# Refining a minibinder against a DUF2958 domain

The target, a bacterial DUF2958 domain-containing protein: MQLLTKEIEKKLPKLHSQEEVSNPKIIVKFFHPLSSWTWFVVEGGIDPDGDWLFFGLVDGFEKELGYFSLKELKEIRVRGIGIERDKFFGYDHRLEEFN

The starting binder, a 76-residue miniprotein: QSAPLTMRELKRRLVALGIDDEEEFKAALEEIIEAARESGRGEPFRGVDAEEFEWFARLLFNQVQREIRRLREAAQ

This is the structural model for those sequences.
């Protein structure tokens, strides 16, 4: 499944652009269907190598803010299953709802 | 020693170690987790199977490398 769409690219604030925002909008949710891993993305941008770098809440064993890349997400395989995008998540959620 | 080992504390310690080799990083990570378990502390990888651990350790390594690079650049 396509993780990063053109619509999401257009909506993503640039990395470091929301440093003064205490409760940023979540632009996209990624998740693993067979594990507890969930990523809530609030910022992103393309790096010099052509990979997308995201910033957001990583909800695995504990919740933490962090950076992760599109390539890293595409490479994950647990029980042969990759990361998916939540197509029903929408754009009306903010980070504190899940932190 | 009764307070849980948090992911924040774990990342801070791994950043401070400054390890840039993935195999050495994984070994250090395993030692920290083992010490926490032996001390009866909760820790972030409890209940994680071997396949999940491999992927999560690699993601953590990448996050730590990004932070090490940022700190080195800020010191320039």
């Amino acid at each position: 499944m396509q993780l990063l769409t053109k619509e999401i690219e257009k909506k993503l604030p640039k990395l470091h652009s929301q440093e003064e925002v205490s409760n940023p909008k979540i632009i996209v949710k990624f998740f693993h269907p067979l594990s507890s891993w969930t990523w809530f993305v609030v910022e992103g941008g393309i790096d010099p190598d052509g990979d997308w770098l995201f910033f957001g809440l990583v909800d695995g064993f504990e919740k933490e803010l962090g950076y992760f890349s599109l390539k890293e997400l595409k490479e994950i395989r647990v029980r042969g299953i990759g990361i998916e995008r939540d197509k029903f998540f929408g754009y009306d959620h903010r980070l504190e709802e899940f932190n | 020693q009764s307070a849980p080992l948090t992911m924040r504390e774990l990342k801070r310690r791994l950043v401070a170690l400054g390890i840039d080799d993935e195999e050495e990083f994984k070994a250090a990570l395993e030692e920290i987790i083992e010490a926490a378990r032996e001390s009866g502390r909760g820790e972030p990888f409890r209940g994680v199977d071997a396949e999940e651990f491999e992927w999560f350790a690699r993601l953590l390594f990448n996050q730590v490398q990004r932070e090490i690079r940022r700190l080195r650049e800020a010191a320039q």

The target site combines aromatic and aliphatic loop residues (W37, F61, I76, V78) with charged groups: E62 and R79 in loops, E64 on a strand, and E72 and E75 in a helix. The binder meets it with helix 1 (M7, K11), a loop (F45, V48, D49) and helix 3 (E51 to R66).

All structures and binding changes described here are computed predictions, not experimental observations. Each candidate is compared with the parent sequence, meaning the best design up to that point.

## 1. E52F and N62R

Together, E52F and N62R likely make the binder much looser than the parent sequence. Both lie in helix 3, where E52 only grazes target S35, W37, V78 and R79, and N62 hydrogen-bonds to target E72. Arginine might seem a natural partner for that glutamate, but the candidate has no reliable bound structure, and neither replacement can be blamed alone.

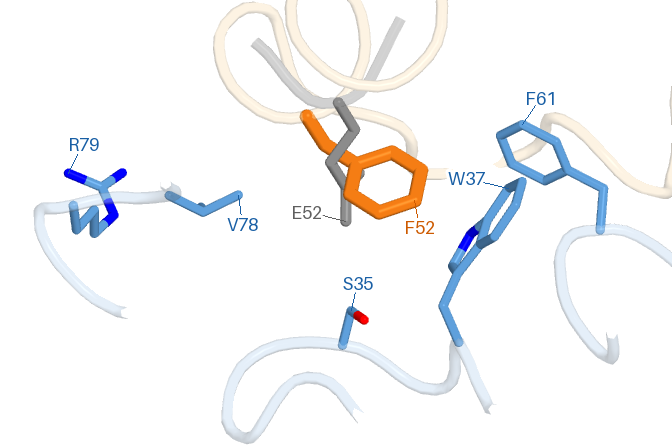
E52F near target S35, W37, F61, V78 and R79, with the old side chain gray, the new one orange and target residues blue. Dashes in these pictures mark polar contacts in a single prediction; only those that persist from model to model count as bonds in the text.

## 2. Q63P

Introduced into the parent sequence, Q63P is predicted to impair binding severely. The helix 3 glutamine hydrogen-bonds to the backbone of target Y67. Proline cannot donate that bond and may also distort the helix, although the candidate's placement is too uncertain to show either effect.

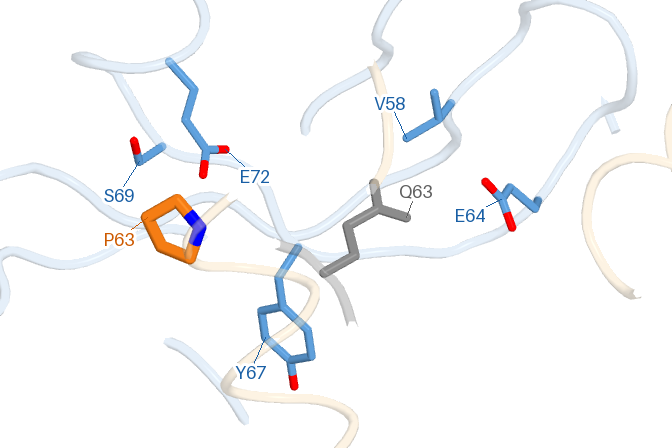
Q63P overlaid on the parent pose, near target E64, Y67, S69 and E72.

## 3. E51Y and R66T

The E51Y/R66T candidate should bind far less avidly than its parent. In helix 3, E51 rests on target V78 and hydrogen-bonds to the R79 backbone, while R66 lies against target L53 and forms a salt bridge with E72. No dependable complex emerges. Removing charged anchors from both ends of the helix's binding face is a plausible cause.

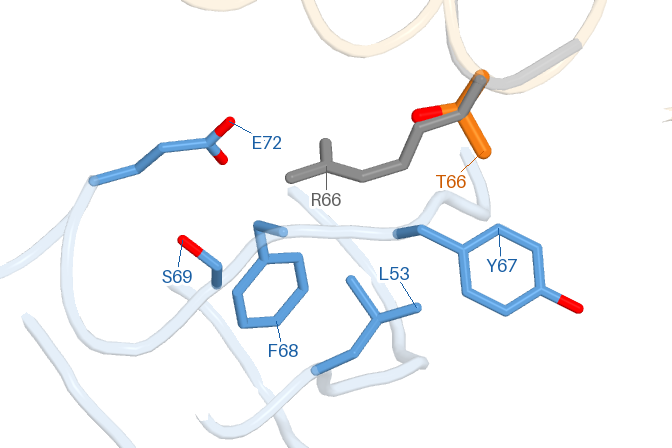
R66T overlaid on the parent pose, near target L53, Y67 and E72.

## 4. K11Y and D49L

With K11Y and D49L, the binder is expected to associate less readily. K11 in helix 1 pairs with target E64, and D49 in the loop pairs with target R79. Neutral side chains cannot form these salt bridges, which may explain the decline, but the docking is uncertain and the two effects cannot be separated.

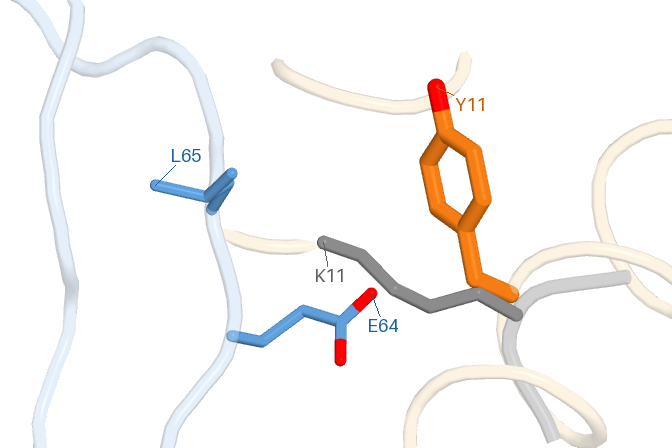
K11Y beside target E64 and L65.

## 5. P44A and F56P

With P44A and F56P, engagement with the target likely remains about steady. In the loop, A44 contacts target E62, where proline only brushed F61. In helix 3, P56 keeps the phenylalanine's contacts with target W37 and F61. Binder F53 also reaches target F61, while the K11 and E51 packing contacts and the D49 salt bridge lapse. Gains may offset losses, and the parent sequence is retained.

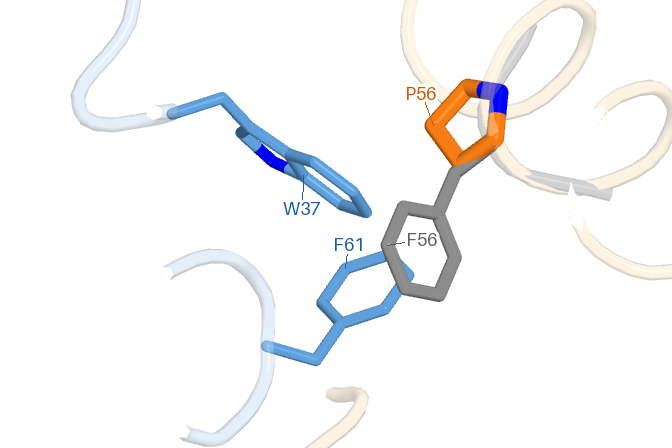
F56P beside target W37 and F61.

## 6. P44K and R58K

P44K and R58K likely make the binder tighter. Loop residue K44 forms a salt bridge with target E62, which proline could not do. In helix 3, K58 lightly touches target E75, whereas arginine had no stable partner. Binder E52 gains a hydrogen bond to target W37, although K11 and L59 stop packing against target E64 and I76, respectively.

The new charge pair is an attractive explanation, but it is not tested alone. Both replacements enter the parent sequence.

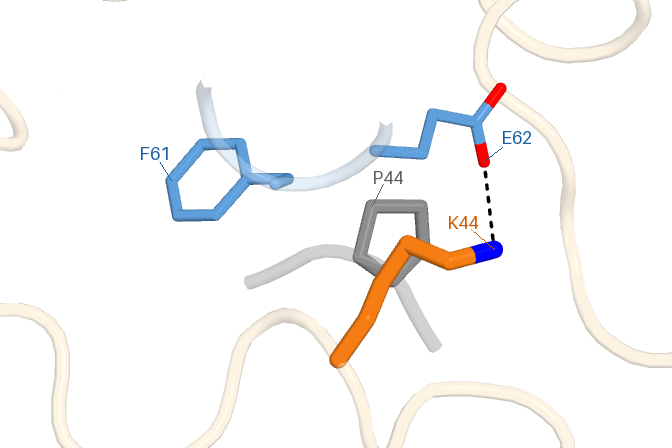
P44K beside target F61 and E62.

## 7. R8L

The R8L replacement is predicted to boost binding. This helix 1 position makes only glancing contact with target E62 as either arginine or leucine, so the contacts do not explain the gain. R8L is carried forward.

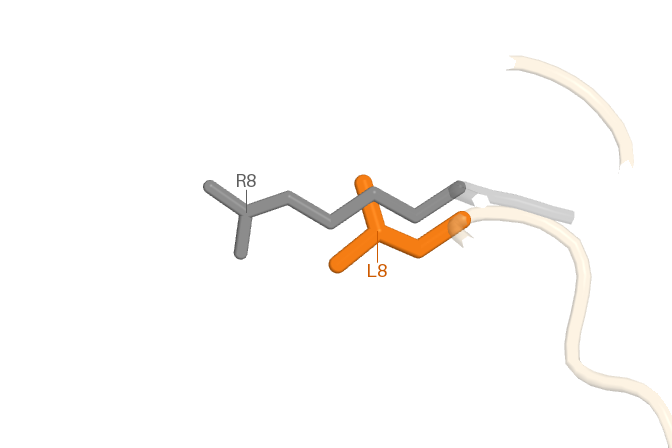
R8L, with no target residue close enough to be drawn.

## 8. E52Y

The E52Y candidate should bind much less avidly than the parent sequence. Locally it looks favorable: tyrosine preserves the hydrogen bond to target W37 and adds packing against W37 and F61. However, binder K44 loses its hold on target F61, and binder W55 on target W39. The ring may displace its neighbors, so that extra contact at one position costs the interface as a whole.

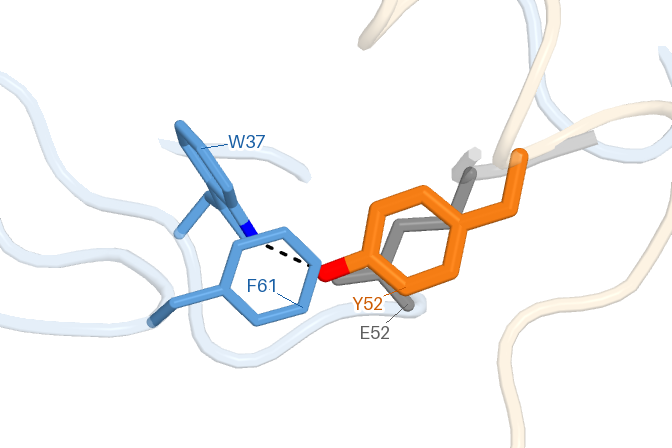
E52Y beside target W37 and F61.

## 9. M7K

M7K is expected to make association far less favorable. In helix 1, M7 lies against target E62 and E64, and its backbone hydrogen-bonds to E62. Although lysine complements these acids in charge, the candidate finds no convincing binding mode. The position probably depends on methionine's nonpolar packing.

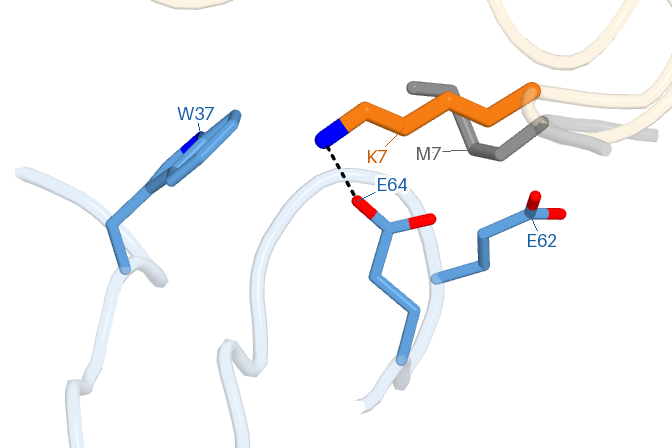
M7K near target W37, E62 and E64.

## 10. K58R, N62M and Q63V

With K58R, N62M and Q63V, all in helix 3, engagement likely fades sharply. In the current parent, K58 forms a salt bridge with target E75, N62 hydrogen-bonds to target E72, and Q63 only skims target Y67. Methionine gives up asparagine's polar amide, and valine is poorly suited to helices. Either could matter, but without a trustworthy complex the cause remains open.

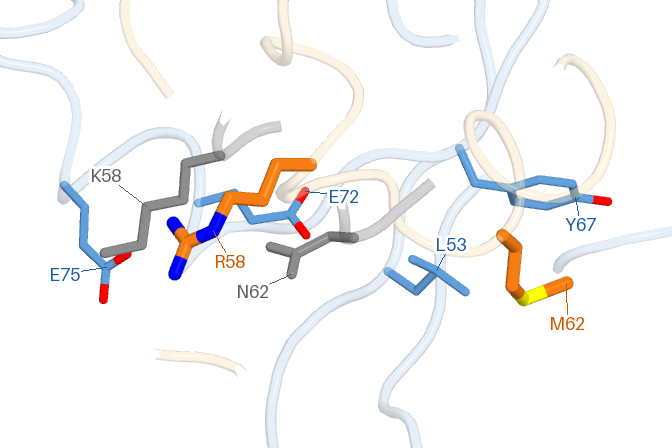
K58R and N62M overlaid on the parent pose, near target L53, Y67, E72 and E75.

## 11. K58F, L59R and N62Y

K58F, L59R and N62Y likely make the binder far looser. The parent residues all face the target's acidic helix, with K58 paired to E75 and both L59 and N62 against E72. Two aromatic rings and a relocated positive charge may fit this surface poorly, though the candidate cannot be positioned with confidence.

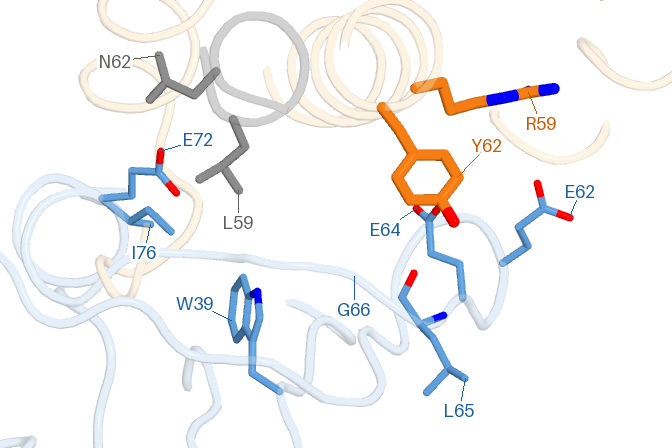
L59R and N62Y overlaid on the parent pose, near target W39, E64, E72 and I76.

## 12. V48L, W55M and N62G

Introduced together, V48L, W55M and N62G are predicted to strengthen binding. In the loop, L48 packs against target F61 as valine did. In helix 3, M55 keeps tryptophan's contacts with target W37, I76 and V78 but not W39. G62 gives up the hydrogen bond to target E72 and scarcely meets it.

The neighbors adjust. Binder L59 leaves target E72 for W37 and W39, K58 packs against target E75, and E52 loses its bond to target W37. Smaller residues at 55 and 62 may let the helix settle with leucine on a more suitable, nonpolar surface. No replacement can take sole credit, and all three join the parent sequence.

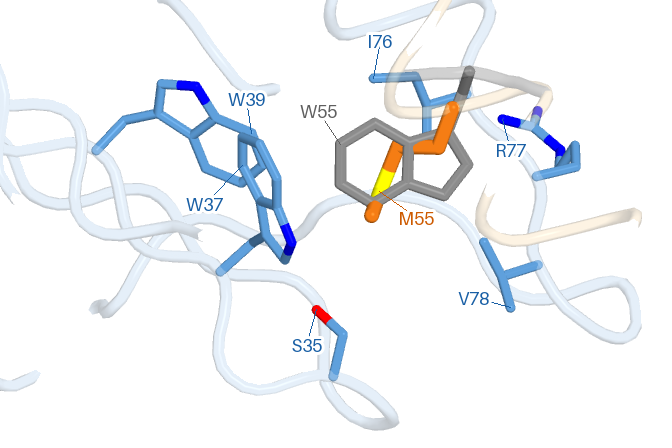
W55M among target W37, W39, I76 and V78.

## 13. L5I and E51K

The L5I/E51K candidate should bind far less avidly than its parent. Position 5, in the loop before helix 1, remains marginal to target E62. At position 51, glutamate's packing and backbone hydrogen bond with target R79 give way to a faint contact with V78. Placing a positive charge beside that arginine is the likelier problem, although it is not isolated here.

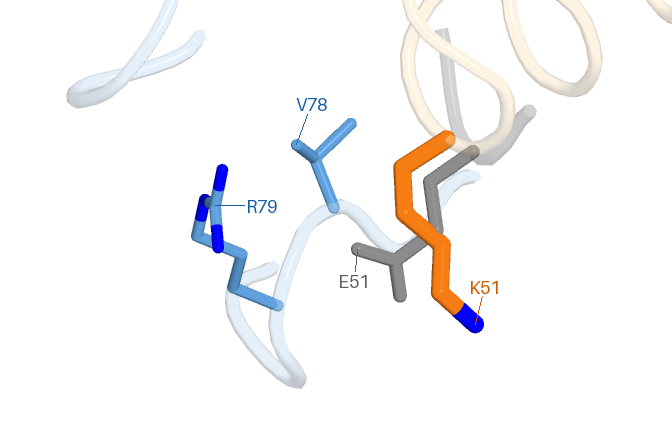
E51K beside target V78 and R79.

## 14. G62L

G62L is expected to make the binder associate much less readily. Glycine sits at the margin of target E72, and with leucine no credible complex is obtained. Arginine, methionine and tyrosine here also accompanied large predicted losses, while asparagine and glycine are accommodated. This single replacement suggests that the position has little room for bulk.

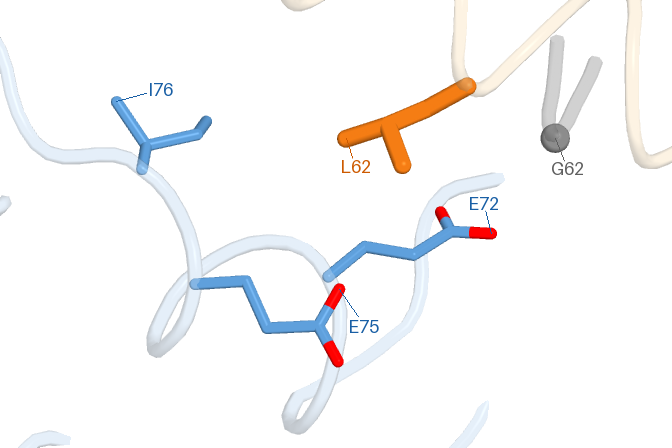
G62L near target E72, E75 and I76.

## 15. E51Y

With E51Y alone, engagement likely drops steeply. Tyrosine lies against target V78 and R79 but does not keep the hydrogen bond to the R79 backbone. Binder M55 gains contact with target H32, while M7 loses its bond to target E62 and its packing on E64, and K44 no longer packs against E62. These distant changes suggest that the whole binder shifts.

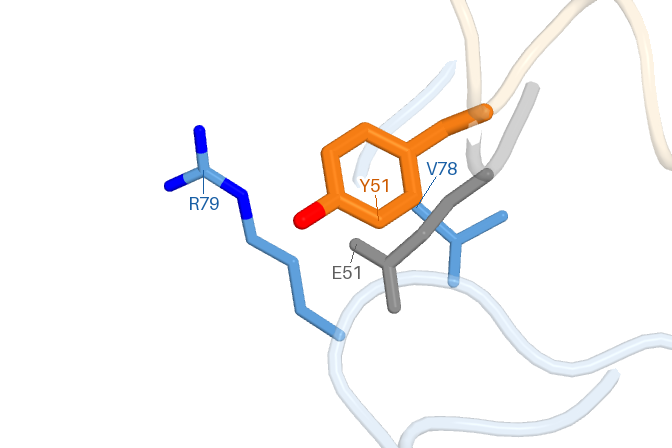
E51Y beside target V78 and R79.

## 16. E51M

E51M likely makes the binder looser. Methionine contacts target V78 but gives up R79. Binder M55 again reaches target H32, and M7 detaches from target E62 and E64. Binder R69 gains a salt bridge with the target's D49, but binder E22 comes close to the like-charged target E75. Since lysine, tyrosine and methionine all lose the R79 backbone bond, glutamate probably helps fix the binder's orientation.

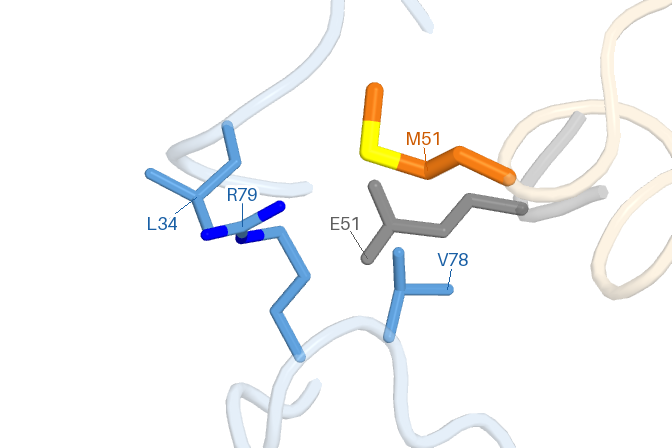
E51M near target L34, V78 and R79, with the parent binder overlaid on the new pose.

## 17. G47N, E52Y and F61D

Added to the parent sequence, G47N, E52Y and F61D are predicted to impair binding greatly. Binder G47 in the loop and binder F61 in helix 3 have no persistent target contact, and E52 now only brushes target V78 and R79. The candidate's bound arrangement is unresolved. E52Y was already unfavorable alone, and exchanging phenylalanine for aspartate could also disturb the binder's fold.

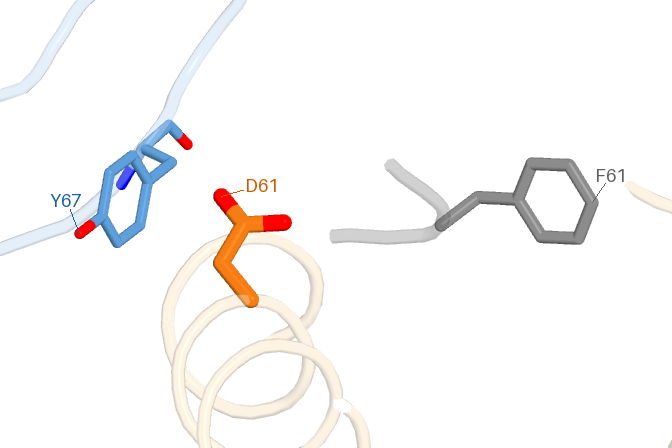
Binder F61D overlaid on the parent pose, near target Y67.

## 18. M55E

The M55E candidate should bind much less avidly than the parent sequence. In helix 3, M55 rests on target W37, I76 and V78, a nonpolar patch that also accepts tryptophan. Burying a carboxylate there is probably costly, consistent with the absence of any well-defined complex.

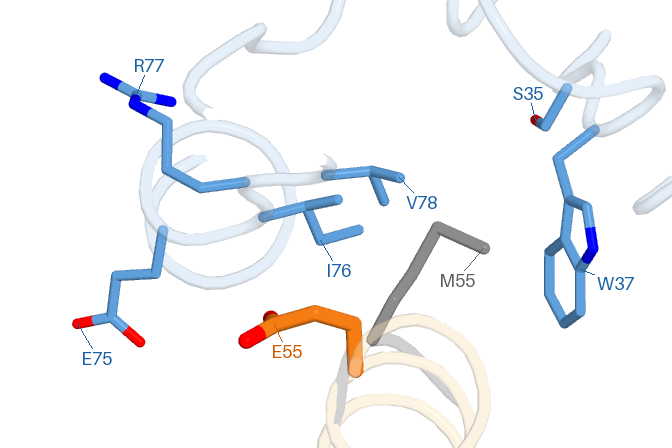
M55E among target W37, E75, I76 and V78.

## What the target wants from a binder

The best design comes from candidate 12: QSAPLTMLELKRRLVALGIDDEEEFKAALEEIIEAARESGRGEKFRGLDAEEFEMFAKLLFGQVQREIRRLREAAQ

It carries R8L, P44K, V48L, W55M, R58K and N62G. Its interface is modelled with confidence, and it is predicted to bind far better than the starting design.

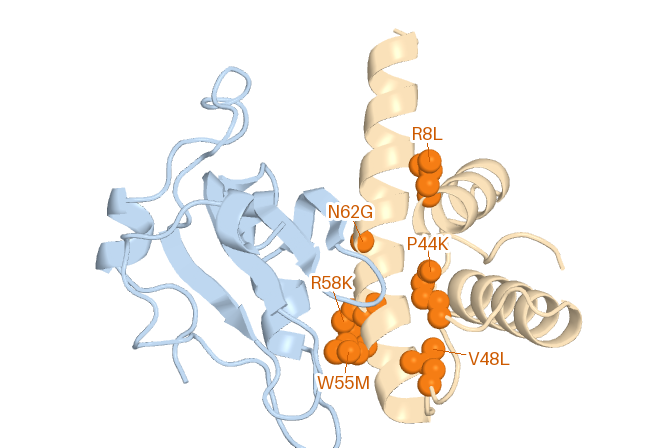
The final complex, with the target pale blue, the binder pale orange and side chains that differ from the start as orange spheres.

The predictions favor a nonpolar center. Binder M55 and L59 cover the patch formed by target W37, W39, I76 and V78, while F45, L48 and F56 gather around target F61. Binder M7 adds packing against target E62 and E64, and leucine is preferred to arginine at position 8 for reasons the contacts do not reveal.

Around this center, the favored design uses complementary charges: binder K11 with target E64, K44 with E62, K58 with E75, R66 with E72, and D49 with R79. Most of these are tested only in combination. The clearest polar preference is for glutamate at binder position 51, bonded to the target's R79 backbone.

The predictions disfavor lysine at binder position 7, glutamate at 55, tyrosine at 52, bulky residues at 62, proline at 63, and each replacement tried for E51. A side chain that gains local contacts is not necessarily an improvement, because the rest of the interface must stay seated around it.